The starting design is a nanobody modelled with its long CDR3 loop lying across strands of its target, a DUF971 family protein from Candidatus Kryptonia.

Target sequence: MLCPTKIERVNDKLKFTWNDGYESVLSLKFLRDNCPCAVCSAERDESSLIKLPVSGQYEIKEINLVGNYGIQITWGDGHNTGIYDFEYLRNLKEE

Starting nanobody sequence: QVQLVESGGGLVQPGGSLRLSCAASGSTYSLLFSGWYRQAPGKQRELVAHIYADGSTDYADSVKGRFTISRDNAKNTVYLQMNSLKPEDTAVYYCNEKYFKNGPVEGDGDGIVESWGQGTQVTVSS

Residues are numbered sequentially along each chain, not by an antibody scheme. In CDR3, Phe100 rests among the target's Ile7, Ile63, Asn64, Leu65 and Ile71, while Ile112 lies along target residues Pro4 to Ile7. CDR1 and CDR2 gather around the target's N-terminal end, near Met1 and Cys3. All structures and effects on binding described here are computed rather than measured, and may be mistaken.

## Trial 1: positions 52 and 54

What happens with lysine in place of Tyr52 and serine in place of Asp54? The nanobody is predicted to bind far more weakly, and the change is dropped. In CDR2, Tyr52 lies against the target's Met1 and Cys3 and hydrogen-bonds to Asn19, while Asp54 also touches Met1. Lysine may replace the ring's broad surface poorly, but the variant has no reliable placement, and the two changes cannot be separated.

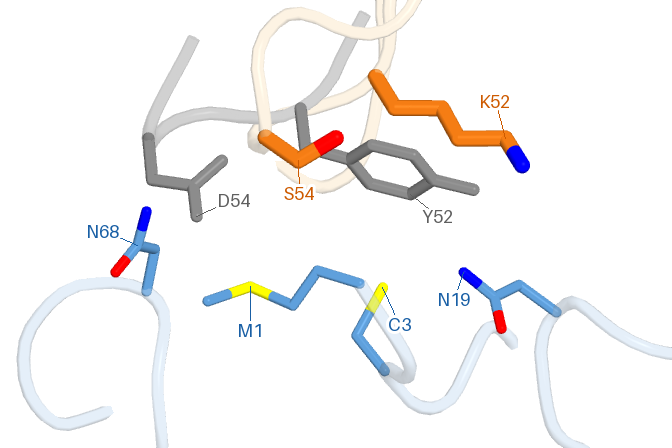
Lysine for Tyr52 and serine for Asp54 near target Met1, Cys3, Asn19 and Asn68, with old side chains gray, new ones orange and target residues blue. In every panel, a dashed line is a polar contact in that particular model; the text goes by what most predictions agree on, which may be fewer bonds.

## Trial 2: positions 30 and 105

How does the design fare with alanine in place of Ser30 and glutamate in place of Val105? Predicted binding weakens greatly, so neither is kept. Ser30 only grazes the target's Leu65, whereas Val105 sits against its Arg9 and Ile63. Glutamate might seem a partner for arginine, but it would also bring charge beside a hydrophobic isoleucine. Without a trustworthy model of the complex, that cost is only a guess.

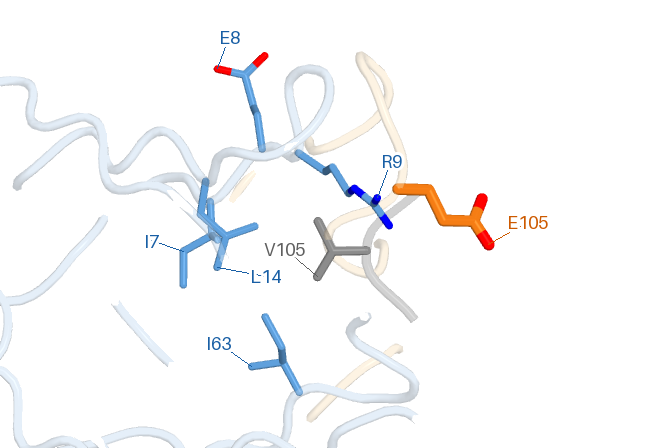
Glutamate for Val105, with target Ile7, Glu8, Arg9, Leu14 and Ile63.

## Trial 3: position 100

What about tryptophan in place of Phe100? This is predicted to weaken binding severely, and phenylalanine stays. Its ring occupies a largely hydrophobic patch formed by the target's Ile7, Ile63, Leu65 and Ile71. Tryptophan is bigger and carries a polar NH, either of which could spoil the fit, though no dependable structure emerges to show how.

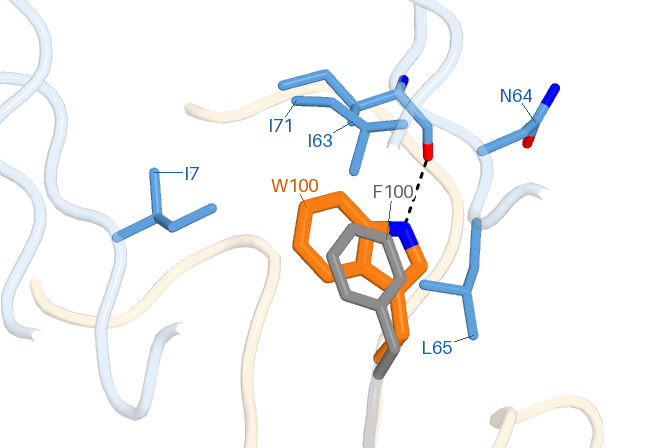
Tryptophan for Phe100 among target Ile7, Ile63, Asn64, Leu65 and Ile71.

## Trial 4: position 102

What follows from serine in place of Asn102? The variant is predicted to bind more weakly and is set aside. Both side chains touch the target's Asn64, but here only asparagine hydrogen-bonds to the backbone of Leu65. Losing that bond is the likely cost in this setting.

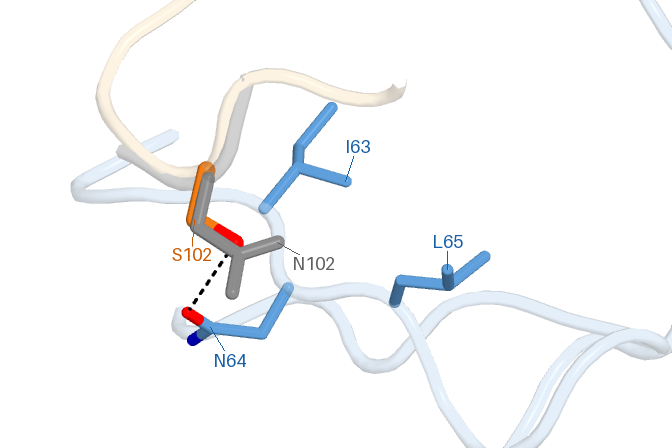
Serine for Asn102 beside target Ile63, Asn64 and Leu65.

## Trial 5: position 103

What is the effect of serine in place of Gly103? Binding is predicted to be much weaker, so glycine remains. Its backbone hydrogen-bonds to the backbone of the target's Ile63. Glycine permits close approaches and bends that other residues resist, which may matter here, although the serine variant cannot be positioned with confidence.

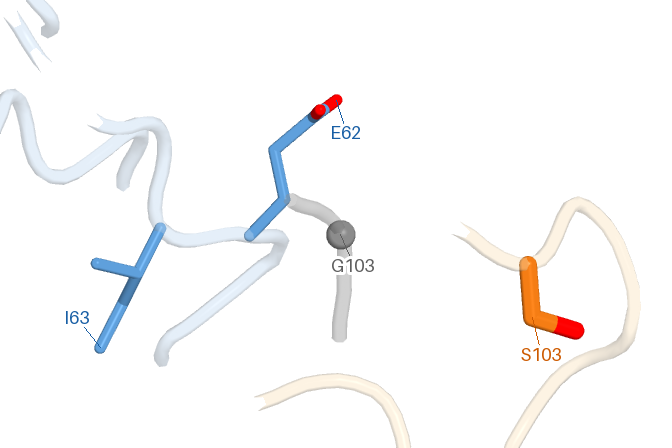
Serine for Gly103, overlaid on the earlier design's pose, with target Glu62 and Ile63.

## Trial 6: positions 104 and 108

How do aspartate in place of Pro104 and proline in place of Asp108 work out? Together they are predicted to weaken binding, and both are dropped. Position 104 skims the target's Lys61 and Glu62 either way. Proline at 108 removes a negative charge near the target's Glu8, but hardly meets Glu8 or Arg9. These contacts do not explain the loss; moving a rigid proline may disturb the loop.

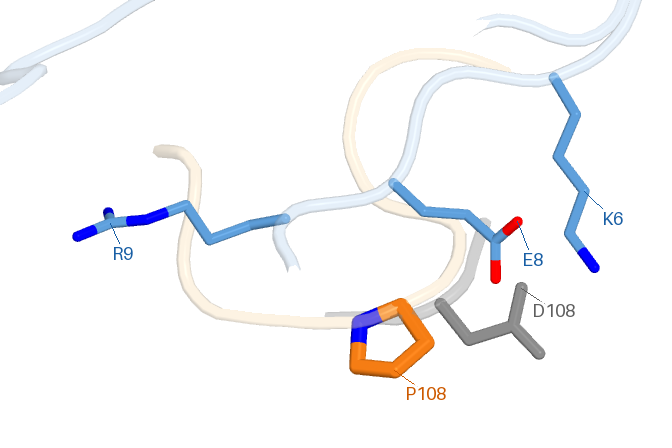
Proline for Asp108 near target Lys6, Glu8 and Arg9.

## Trial 7: positions 53 and 103

What comes of asparagine in place of Ala53 and leucine in place of Gly103? The pair is predicted to bind far more weakly and is not kept. Position 53 still touches the target's Asn68. Leucine reaches the target's Ile7 and Ile63, but the backbone bond to Ile63 disappears. Phe100 also leaves target Ile71, and Asn102 loses target Asn64 and Leu65. New loop contacts along target Glu8 to Val10 apparently cannot compensate. As with serine, a side chain at 103 may unseat the loop.

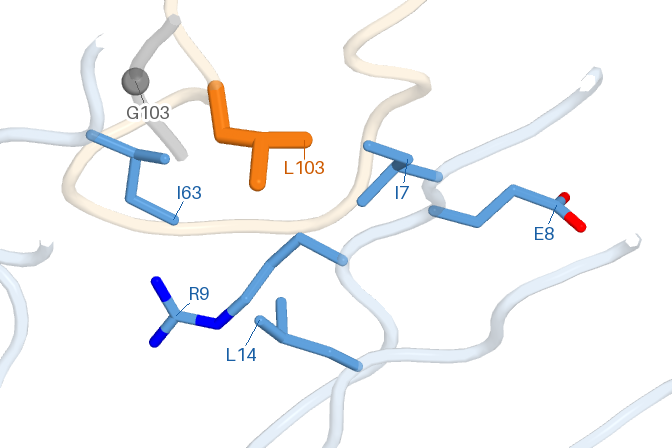
Leucine for Gly103, with the old binder overlaid on the new pose, near target Ile7, Glu8, Arg9, Leu14 and Ile63.

## Trial 8: positions 30 and 100

What if the nanobody has glycine in place of Ser30 and tyrosine in place of Phe100? Predicted binding falls sharply, and the working design is unchanged. Ser30 has little contact to lose, so suspicion falls on tyrosine's hydroxyl, which would enter the target's hydrophobic patch around Ile63 and Ile71. The variant has no credible placement, however, and glycine could contribute too.

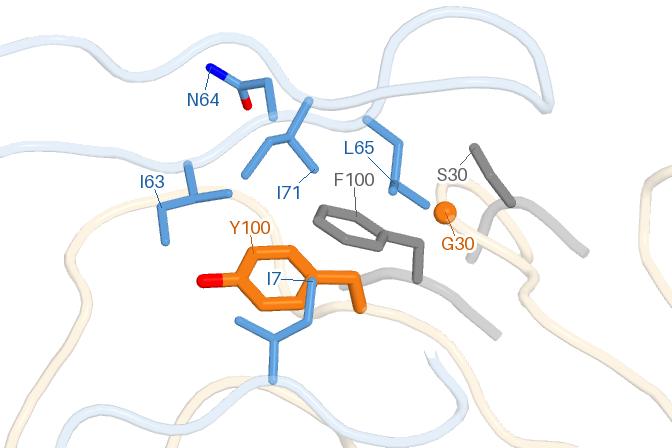
Tyrosine for Phe100 and glycine for Ser30, with target Ile7, Ile63, Asn64, Leu65 and Ile71.

## Trial 9: position 107

How does tyrosine in place of Gly107 do? It is predicted to weaken binding greatly, so glycine stays. Glycine brushes the target's Arg9, and the ring merely brushes Arg9 and Asn11, while Ser30 settles against target Leu65. The contacts leave so large a loss unexplained, though the loop may need glycine's flexibility.

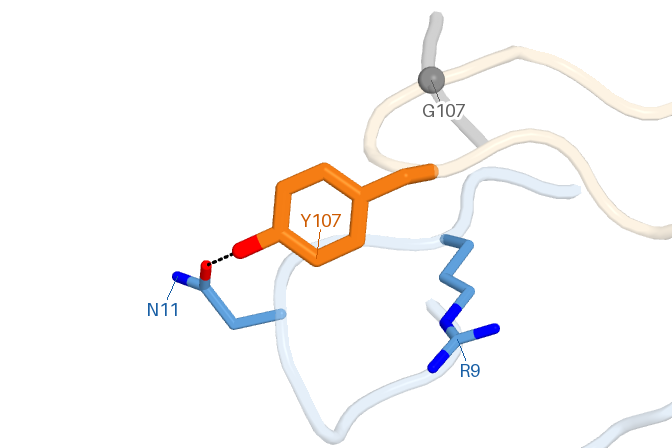
Tyrosine for Gly107, with the old binder overlaid on the new pose, near target Arg9 and Asn11.

## Trial 10: position 98

What happens with tyrosine in place of Lys98? The nanobody is predicted to bind more tightly, and this becomes the working design. Both residues lie against the target's Thr5, but a neutral ring may cover it better than a flexible, charged chain. CDR1 adjusts as well: Leu32 trades target Cys3 for Phe86, and Phe33 gains target Asn19.

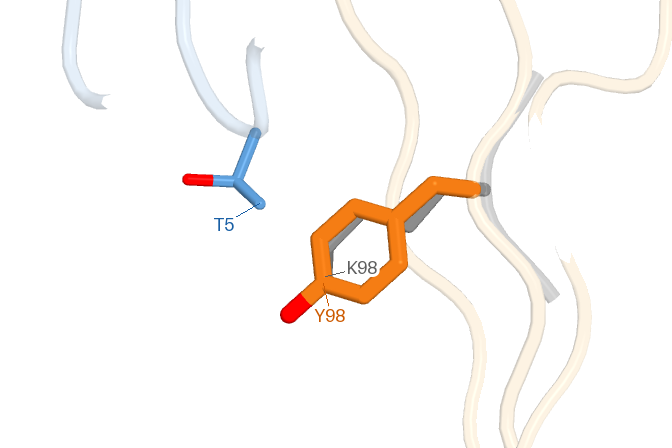
Tyrosine for Lys98 beside target Thr5.

## Trial 11: position 108

What about glutamate in place of Asp108? The variant is predicted to bind much more weakly, and aspartate is retained. In the working design it only just reaches the target's Arg9. Glutamate keeps the charge and adds one carbon, yet no convincing complex emerges. That faint contact does not account for the result.

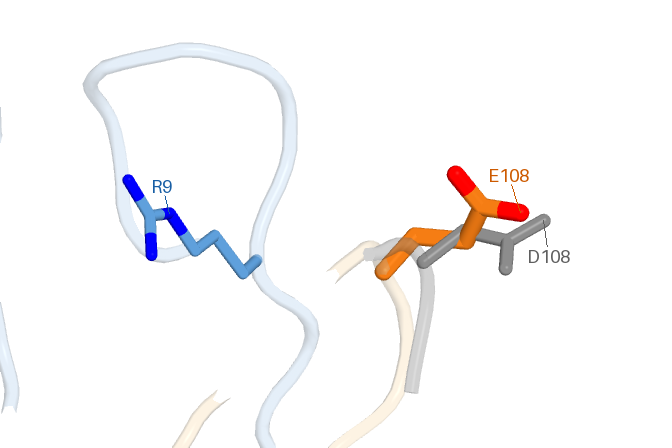
Glutamate for Asp108 near target Arg9.

## Trial 12: positions 33 and 111

How does the design respond to leucine in place of Phe33 and leucine in place of Gly111? The pair is predicted to strengthen binding, and both join Tyr98 in the working design. Leu33 gives up most of the ring's contact with the target's Cys3, Thr5 and Asn19. Leu111 keeps the backbone bond to target Ile7 and adds hydrophobic contact with Ile7 and Ile63.

Elsewhere, Gly103 gains a hydrogen bond to target Asn64, and Asp108 settles on target Arg9 and Val10 as Val105 leaves Arg9. Leu111 is a plausible source of the gain, but neither change is tested alone.

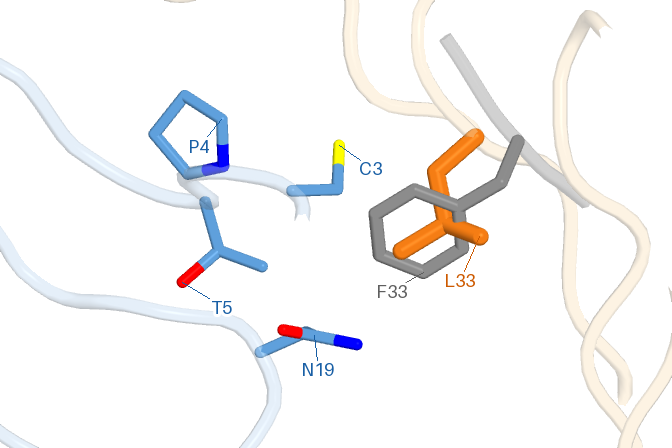
Leucine for Phe33 near target Cys3, Pro4, Thr5 and Asn19.

## Trial 13: positions 100 and 104

What follows from glutamine in place of Phe100 and histidine in place of Pro104? Binding is predicted to weaken greatly, so both are discarded. Position 104 remains at the fringe. Glutamine hydrogen-bonds to the target backbone at Ile63 and Leu65, but no longer packs against Ile63 or Ile71. Asn102 loses its hold on target Asn64 and Leu65, and Gly103 its bond to Asn64. Despite new contacts from Asp54 to target Asn68 and Asp110 to target Lys6, polar bonds seem a poor exchange for the ring.

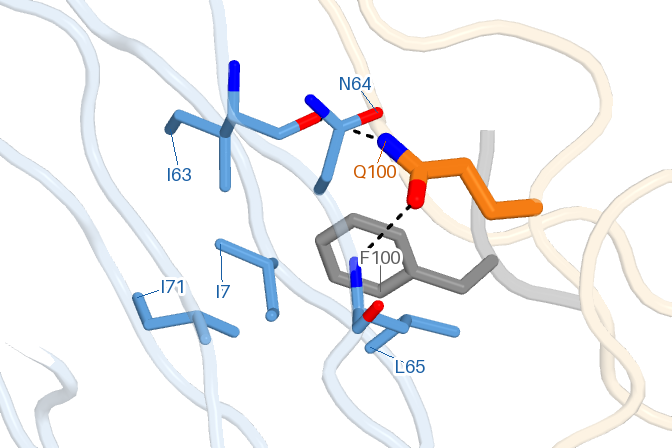
Glutamine for Phe100 among target Ile7, Ile63, Asn64, Leu65 and Ile71.

## Trial 14: positions 32 and 110

What do tyrosine in place of Leu32 and arginine in place of Asp110 bring? This variant is predicted to bind more weakly and is not carried forward. Tyrosine keeps leucine's contacts with the target's Cys3, Leu65 and Phe86 and adds Pro4, hydrogen-bonding to its backbone, but Ile112 loses Pro4. Arginine touches target Glu8 and ends the repulsion there, only to approach the positive Lys6. Either trade could be responsible.

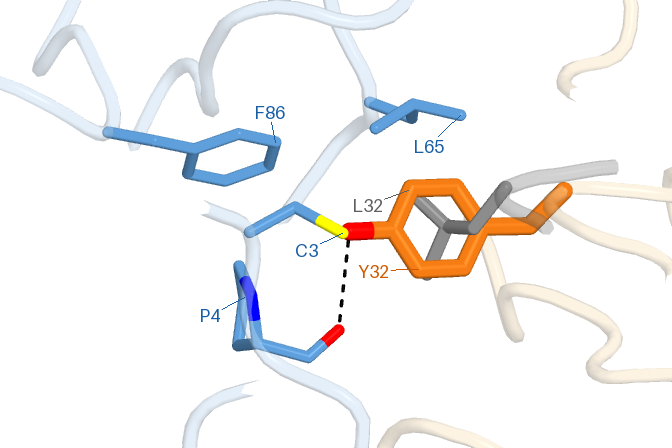
Tyrosine for Leu32 with target Cys3, Pro4, Leu65 and Phe86.

## Trial 15: position 102

How does serine in place of Asn102 fare in the current working design? Predicted binding is about the same, and asparagine stays. This time serine preserves both the contact with the target's Asn64 and the hydrogen bond to the Leu65 backbone. Set beside trial 4, this suggests that the bond matters more than which residue supplies it.

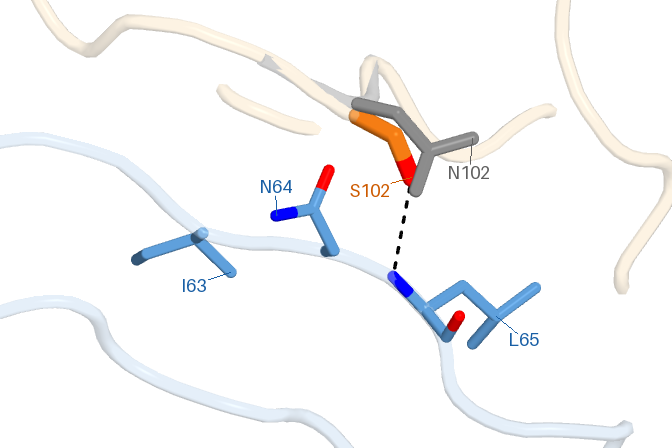
Serine for Asn102 with target Ile63, Asn64 and Leu65.

## Trial 16: positions 105 and 108

What happens with threonine in place of Val105 and serine in place of Asp108? They are predicted to weaken binding, and neither is kept. Val105 now lies against the target's Ile60, Glu62 and Ile63, pairing backbones with Lys61. Threonine retains only Ile63 and hydrogen-bonds to Arg9 instead. Serine gives up aspartate's packing on target Arg9 and Val10 and its bond to the Asn11 backbone. Asp110 shifts toward target Lys6 and Ile7, while Leu111 loses target Ile63. The loop seems less well seated overall.

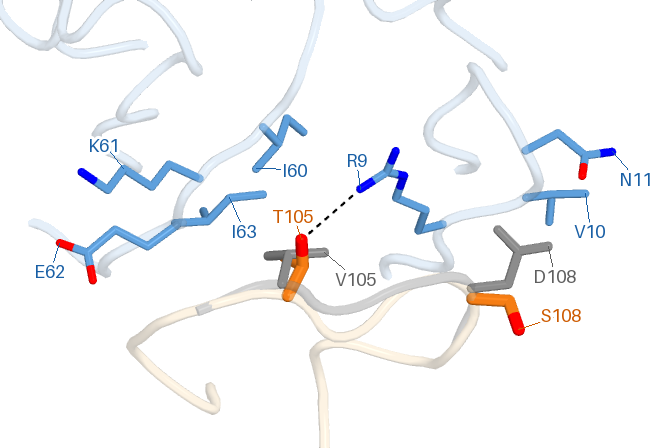
Threonine for Val105 and serine for Asp108, with target Arg9 to Asn11 and Ile60 to Ile63.

## Trial 17: position 52

What is the effect of phenylalanine in place of Tyr52? Binding is predicted to be essentially unchanged, so tyrosine remains. The ring still covers the target's Met1 and Cys3, and touches Asn19 without hydrogen-bonding to it. The hydroxyl therefore appears dispensable.

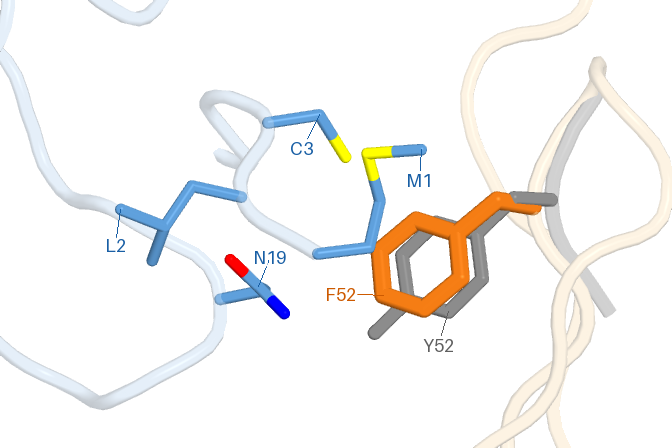
Phenylalanine for Tyr52 near target Met1, Leu2, Cys3 and Asn19.

## Trial 18: position 105

And what about leucine in place of Val105? It makes little difference to predicted binding, and valine stays. Leucine keeps the target's Ile60 and the backbone pairing with Lys61, while exchanging Glu62 and Ile63 for Arg9. Either hydrophobic side chain seems able to support this stretch.

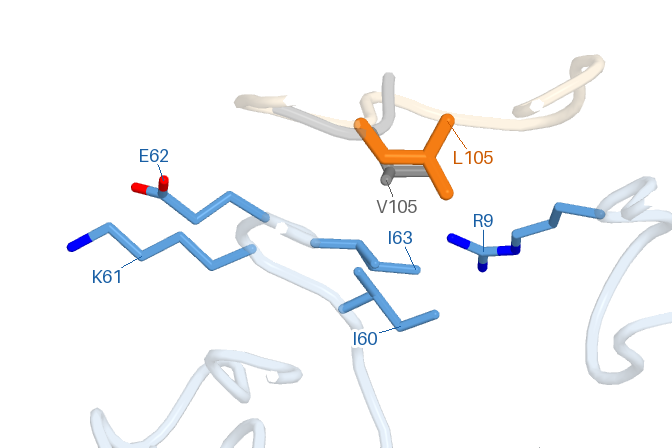
Leucine for Val105 with target Arg9 and Ile60 to Ile63.

## The final design

The best design overall comes from trial 12 and carries leucine in place of Phe33, tyrosine in place of Lys98 and leucine in place of Gly111. It is predicted to bind far more tightly than the starting design, with a confidently modelled interface.

Final nanobody sequence: QVQLVESGGGLVQPGGSLRLSCAASGSTYSLLLSGWYRQAPGKQRELVAHIYADGSTDYADSVKGRFTISRDNAKNTVYLQMNSLKPEDTAVYYCNEYYFKNGPVEGDGDLIVESWGQGTQVTVSS

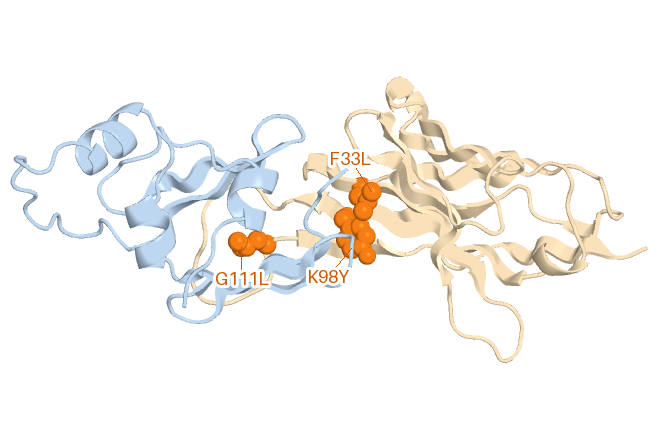
The final complex, with the target pale blue, the binder pale orange and side chains that differ from the start as orange spheres.

## What this target wants from a binder

The predictions favor a CDR3 that combines hydrophobic packing with backbone pairing along the target's strands. Phenylalanine at binder position 100 covers target Ile63, Leu65 and Ile71, joined by valine or leucine at 105, leucine at 111 and isoleucine at 112. The backbones of binder residues 103, 105, 109 and 111 pair with target Ile63, Lys61, Arg9 and Ile7, respectively.

Around this core, the predictions favor tyrosine at 98 against target Thr5, an aromatic ring at 52 over target Met1 and Cys3, and Leu32 beside target Phe86. Position 102 needs a side chain that reaches the target's Leu65 backbone, and aspartate is best left at 108.

They argue against side chains at the binder's Gly103, bulk at Gly107, and larger or more polar residues at 100 or polar ones at 105, although several of these are tested only alongside another change. An added hydrogen bond or an apparent charge match is a poor bargain when it costs the loop its existing packing and backbone bonds.